A tryptophan on a helix of the target, a DUF1922 domain-containing protein from Methanomicrobiales, was the most distinctive residue of the binding site. It lay one turn from an arginine, and the starting nanobody (VHH) surrounded it with side chains from CDR2, CDR3 and the framework. All structures and binding effects described here were predicted by a model, and none is an experimental observation.

Target sequence: MFLVIRCGGCSHMMTAPDYRHHMLCPVCGVTTALEGTRVYVTCRERAVAENIAEQLVRIFARRHGKDLTEEELHMLRQRFAAWERQSGWF

Starting nanobody: DVQLVESGGGLVQPGGSLRLSCAASGFTLSDFDTGWFRQAPGKEREFIGAILQDVDSAFYAVSEWGRFTISRDNSKNTLYLQMNSLRPEDTAVYYCAAFPLDEKRSRYGLDYWGQGTLVTVSS

A model of the two together, with the target as the first chain:
């Protein structure tokens, strides 16, 4: 499984395999610990996770860099689950 | 009474373009997450993308990389799918759908669907 996460140093959206403990940000070089980090979505395929990460960058740009609230994140995950039930999106 | 009606399907040559429309009645599209699915013969239904009601931005499941664009005209209560650079593998019945944001309704799957419109990319 692949996690979609945000770098703790520069907030760059990135992906990580779920068996990793840390991930190096390709943009700022800061290493983010995966324990306790916010996970936006989990995907079976790396390419799907990378596509979603890219789309989240566009959303955050429209929000002037503001992250999702806990409620918004909960709603986002429910949306993905609902759409997966109607198709094989994830 | 709630209704979604797709239109604009038809026969198009490879490399062509087509714009599908989904007119909603009985409810306001902007109150829902709204999007497009397709189903090719013999295949499972495939998610194309949806506009998230609260973010006013589309998510695309397969990342058609600019070939497909979802938009909404709130004054006409109509959702659109612009399809460019069409290929024979895009041949499918295209459906629009609206998903309630109410956690109770989304949990129980109270979704609204159109009847579908057939797109055939010439063979």

Residues are numbered sequentially along each chain, without an antibody numbering scheme. Each mutant was made from, and compared with, the best design up to that point, called the template.

## Mutant 1: L52F

The CDR2 replacement L52F underperformed the starting design by a wide margin in silico. The leucine had rested against target R79 and W83, and the mutant could not be placed reliably on the target. The larger ring may have been hard to accommodate with the loop as it then sat.

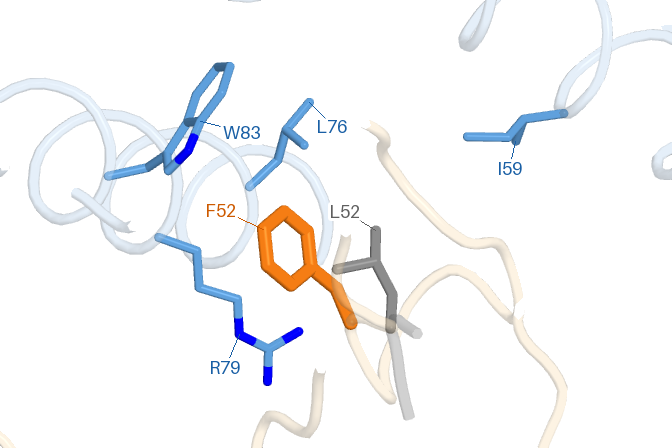
L52F near target I59, L76, R79 and W83, with the old side chain in gray, the new one in orange and target residues in blue. Here and below, any dashes link polar atoms that lie close in one sampled model; a bond that most other predictions lack is treated as absent in the text.

## Mutant 2: D33N

In CDR1, D33N was expected to reduce affinity sharply. The aspartate had formed a salt bridge with target R79, and no dependable complex emerged with asparagine. Since the two side chains are similar in size, the lost negative charge was the likely cause.

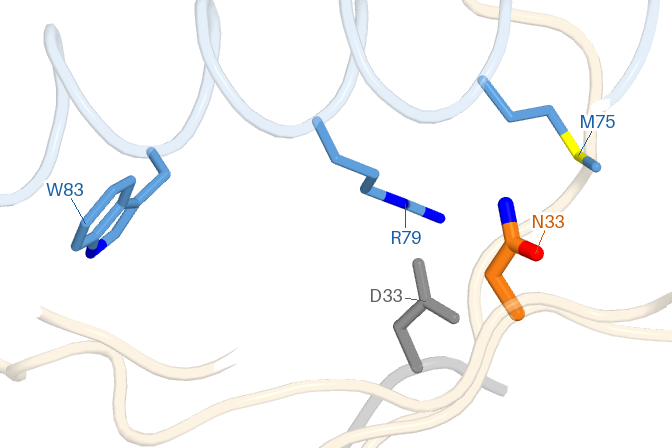
D33N beside target M75, R79 and W83.

## Mutant 3: V55D

V55D, in CDR2, underperformed in silico. The valine had leaned on target I59, whereas the mutant's binding mode was uncertain. A carboxylate is costly to strip of water and was probably a poor partner for that hydrocarbon surface.

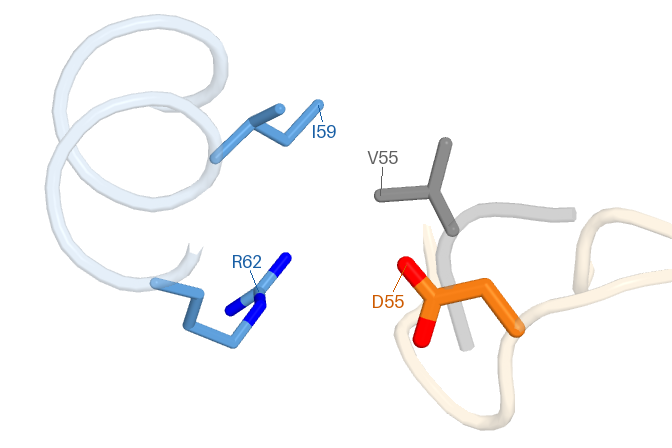
V55D with target I59 and R62.

## Mutant 4: D54G

The CDR2 mutant D54G outperformed the starting design in silico and became the template. It gave up a salt bridge with target R79, and the glycine only grazed target E72 and M75. However, the nanobody shifted: its D33 gained a hydrogen bond to target W83, its V55 met target L76, and its F37 moved from target Q86 and S87 to W89. Binder F59 lost contact with target F80. Removing the side chain may have given the loop the room or backbone freedom to settle more favorably.

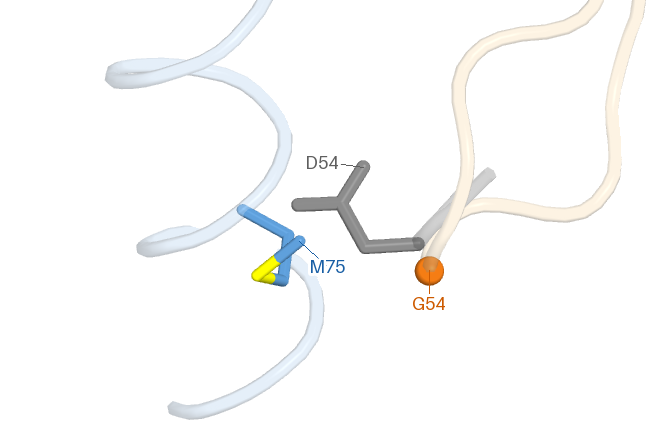
D54G near target M75, with the old binder overlaid on the new pose.

## Mutant 5: F59I

A large reduction in affinity was expected from F59I. This CDR2 phenylalanine had covered a mostly hydrophobic target patch of I52, Q55, L56, I59, L76 and F90. Isoleucine gave no trustworthy pose, which suggested that hydrophobicity was insufficient without the reach and flat face of the ring.

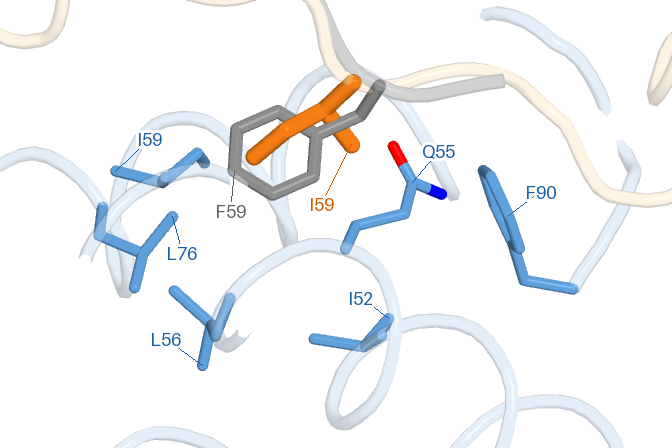
F59I among target I52, Q55, L56, I59, L76 and F90.

## Mutant 6: L52Q

With L52Q, the nanobody underperformed the template badly in silico. The leucine had lain against target R79 and W83, and the glutamine mutant had no well-defined placement. A polar amide was presumably ill suited to the indole and the aliphatic stem of the arginine.

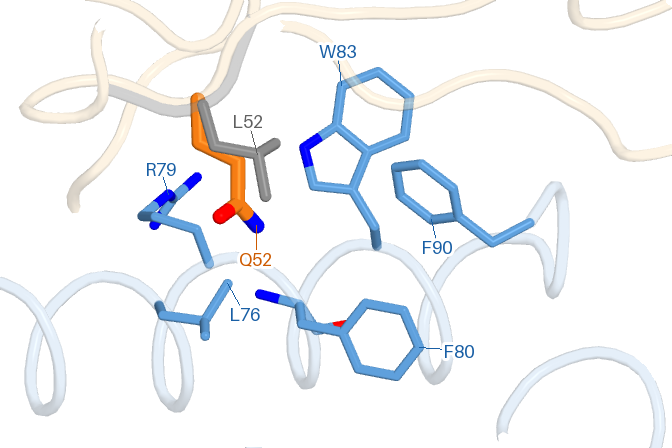
L52Q overlaid on the earlier design's pose, with target L76, R79, F80, W83 and F90.

## Mutant 7: L52F

L52F, now made in the template carrying G54, was expected to enhance affinity and was carried forward. The phenylalanine kept the leucine's contacts with target R79 and W83 and extended to L76, F80 and F90, filling a largely aromatic pocket. Only D54G separated this sequence from mutant 1, so the value of the ring depended on that replacement, plausibly because the shifted pose made the pocket accessible.

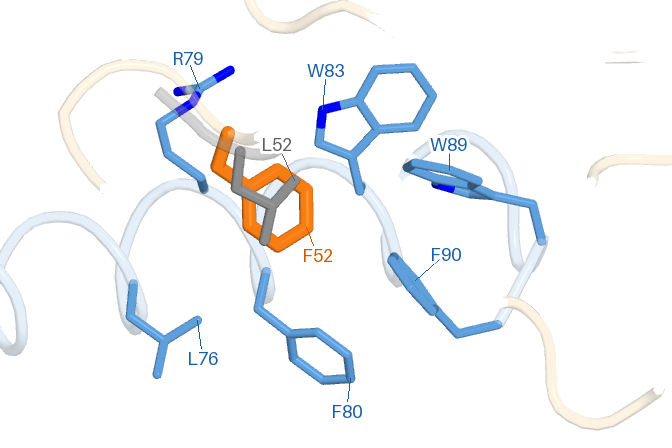
L52F among target L76, R79, F80, W83, W89 and F90.

## Mutant 8: V55E

V55E strongly underperformed in silico. By this stage the valine sat against target M75 and L76, and glutamate left the complex unresolved. As with aspartate earlier, the likely problem was a charge at a position facing nonpolar side chains.

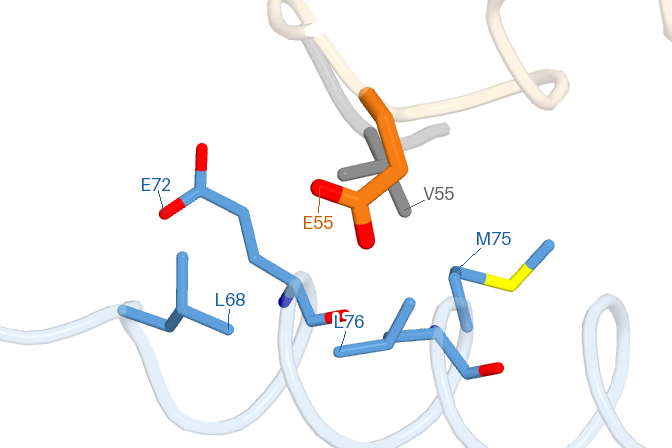
V55E overlaid on the earlier design's pose, with target L68, E72, M75 and L76.

## Mutant 9: D33E

Lengthening the CDR1 acid with D33E was expected to reduce affinity. Glutamate preserved both the salt bridge to target R79 and the hydrogen bond to target W83, and it lay against both residues. Elsewhere, binder V55 lost target M75 while binder F59 gained target Q55. These contacts did not clearly explain the result, although the longer side chain may have cost more to hold in place.

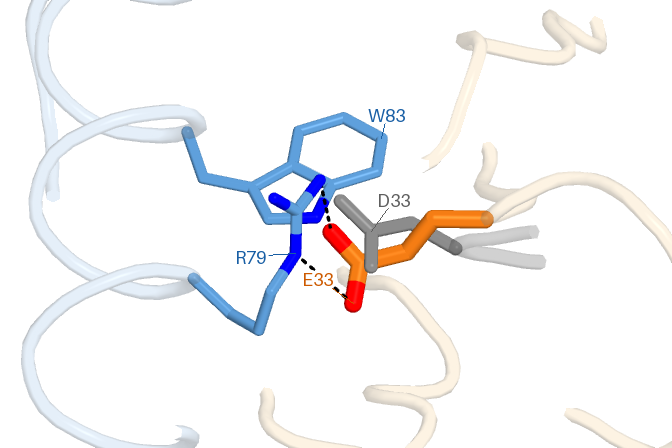
D33E beside target R79 and W83.

## Mutant 10: F52Y

The F52Y mutant underperformed heavily in silico. The phenylalanine had been nestled among target L76, R79, F80, W83 and F90, and tyrosine yielded no convincing complex. The only addition was a hydroxyl, which probably found neither space nor a hydrogen-bond partner in the pocket.

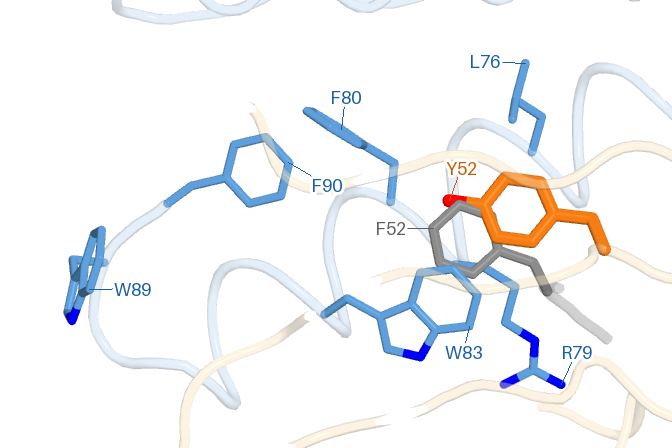
F52Y among target L76, R79, F80, W83, W89 and F90.

## Mutant 11: S57D

S57D, in CDR2, outperformed the template in silico and was retained. Like the serine, the aspartate touched target I59, but it also formed a salt bridge with target R63. Binder V55 gained contact with target E72. The new ion pair apparently outweighed any repulsion from bringing the aspartate close to that same glutamate.

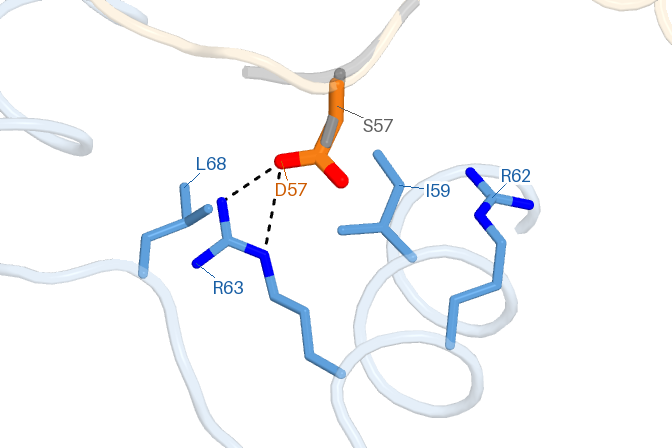
S57D with target I59, R62, R63 and L68.

## Mutant 12: G54H

G54H was expected to reduce affinity greatly. Where glycine had only brushed target E72 and M75, histidine pressed on M75, and the nanobody moved. Binder D33 lost its hydrogen bond and packing with target W83, binder F37 traded target W89 for S87, and binder F59 picked up target Q55 and F80. This partly reversed the changes seen with D54G, suggesting that a side chain here pushed the nanobody out of its more favorable seat.

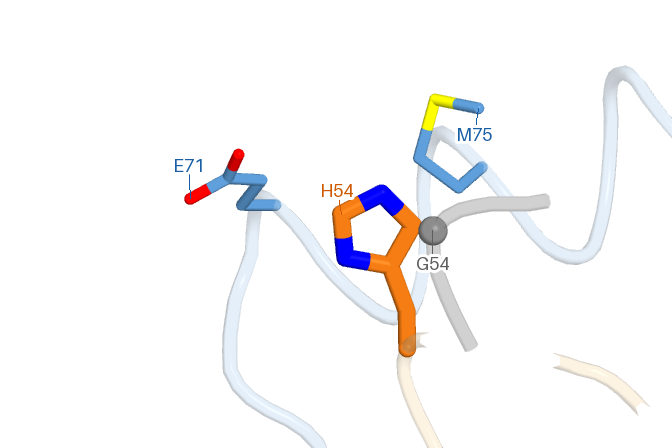
G54H near target E71 and M75.

## Mutant 13: F99V

In CDR3, F99V underperformed by a large margin in silico. The phenylalanine had contacted target W83 and W89, and the valine mutant could not be positioned with confidence. A short, branched side chain was probably unable to span the two tryptophans.

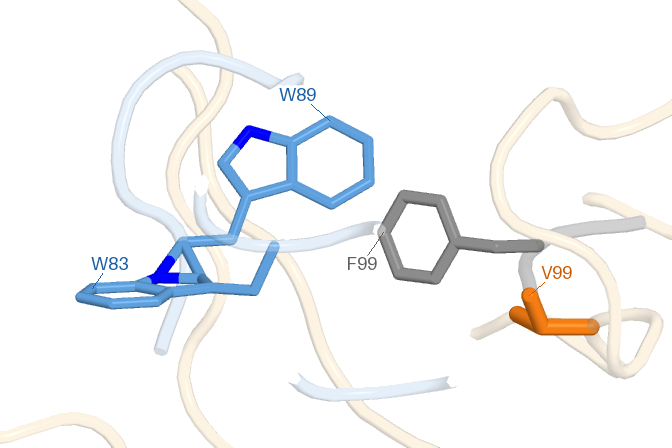
F99V beside target W83 and W89.

## Mutant 14: D31T

D31T performed about level with the template in silico and was not carried forward. Neither residue at this CDR1 position made a lasting contact with the target, which was consistent with the neutral result.

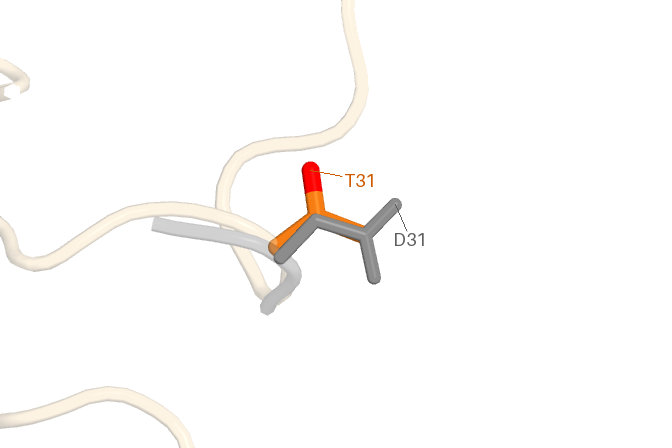
D31T, with no target residue close enough to be drawn.

## Mutant 15: F59G

A steep reduction in affinity was expected for F59G. The ring had packed against target I52, L56, I59, L76 and F90, while the glycine merely skimmed target E54 in a different binding pose. Together with F59I, this suggested that the ring helped anchor the nanobody's orientation.

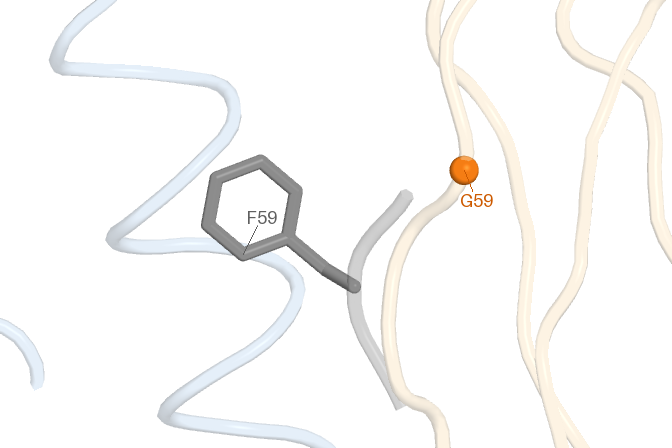
F59G, with the old binder overlaid on the new pose and no target residue near enough to show.

## Mutant 16: L101D

The CDR3 replacement L101D was expected to enhance affinity and entered the template. The leucine had rested on target R79, whereas the aspartate hardly reached it and formed no salt bridge. Meanwhile, binder Q53 gained contacts with target M75 and R79. The benefit may have come from making room for that glutamine, or from longer-range attraction between the acid and the arginine.

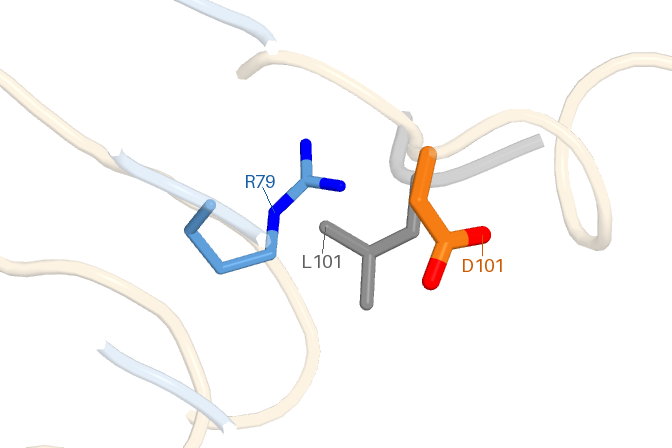
L101D near target R79.

## Mutant 17: A58T

A58T, in CDR2, underperformed severely in silico. The alanine had made only glancing contact with target Q55 and I59, and threonine gave no reliable pose. Such light contacts did not explain so large an effect, though a branched side chain might have disturbed the neighboring binder residues D57 and F59.

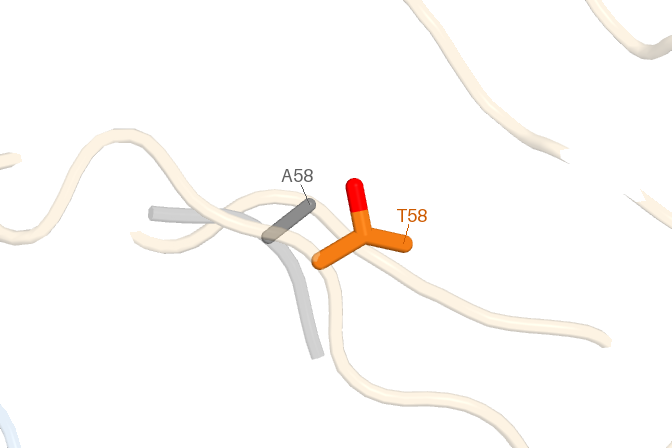
A58T, with no target residue within drawing distance.

## Mutant 18: F99E

F99E was expected to reduce affinity drastically. The ring that had lain against target W83 and W89 was gone, and no credible complex formed in the model. Glutamate is longer than the valine tried earlier but is charged, and both outcomes pointed to a need for a broad nonpolar surface here.

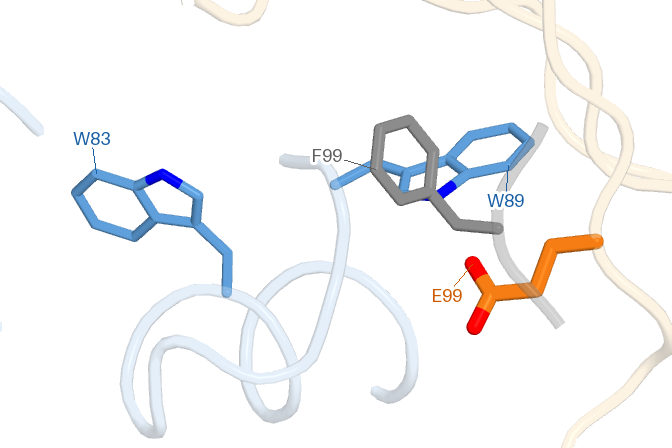
F99E beside target W83 and W89.

## Mutant 19: G54A

Adding a methyl group with G54A made the nanobody greatly underperform in silico. Alanine packed against target E72, M75 and L76, where glycine had scarcely made contact. Binder V55 also gained target I59 and L68, and binder F59 gained target Q55. Against this, binder D33 lost its hydrogen bond and packing with target W83, and binder Q53 lost target R79. The extra contacts apparently could not repay those losses at the center of the site.

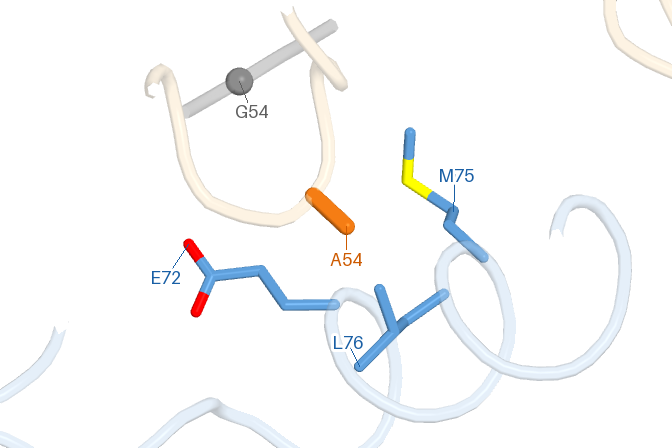
G54A near target E72, M75 and L76, with the old binder overlaid on the new pose.

## The best design

The highest-ranked design was mutant 16, carrying L52F+D54G+S57D+L101D. It far outperformed the starting nanobody in silico, and its interface was predicted with confidence.

Its sequence: DVQLVESGGGLVQPGGSLRLSCAASGFTLSDFDTGWFRQAPGKEREFIGAIFQGVDDAFYAVSEWGRFTISRDNSKNTLYLQMNSLRPEDTAVYYCAAFPDDEKRSRYGLDYWGQGTLVTVSS

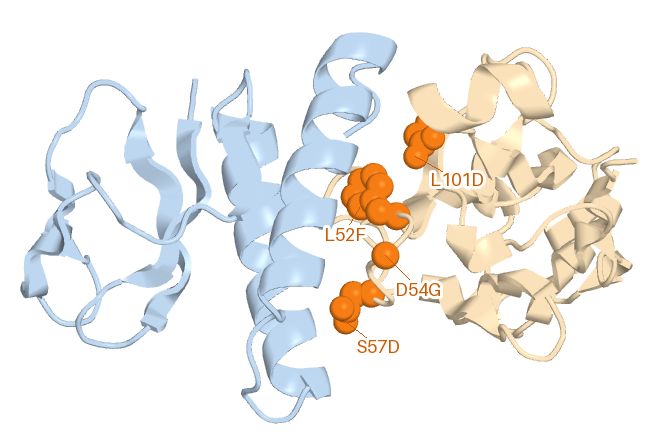
The whole final complex, with the target in pale blue, the binder in pale orange and the side chains that differ from the start as orange spheres.

## What the predictions favored

The predictions favored three binder phenylalanines on the target's hydrophobic surface. F52 filled the pocket lined by target L76, R79, F80, W83 and F90, F59 covered the patch around target I52, L56 and I59, and F99 spanned target W83 and W89. Framework residues F37 and F47 added aromatic contacts, and binder Y60 hydrogen-bonded through its backbone to target N51 and Q55, but these positions were not varied.

Negative charge was favored near the target's arginines. Binder D33 paired with target R79 and hydrogen-bonded to target W83, with aspartate preferred over both asparagine and glutamate. Binder D57 paired with target R63, and binder D101 sat loosely near target R79. Binder position 54 did best as glycine, the only residue tried there that allowed the D33 hydrogen bond, and F52 paid off only with that glycine present.

The changes to avoid in the binder, on these predictions, were a side chain at 54, an acid at 55, a polar group at 52, threonine in place of the small A58, and loss of the ring at 59 or 99.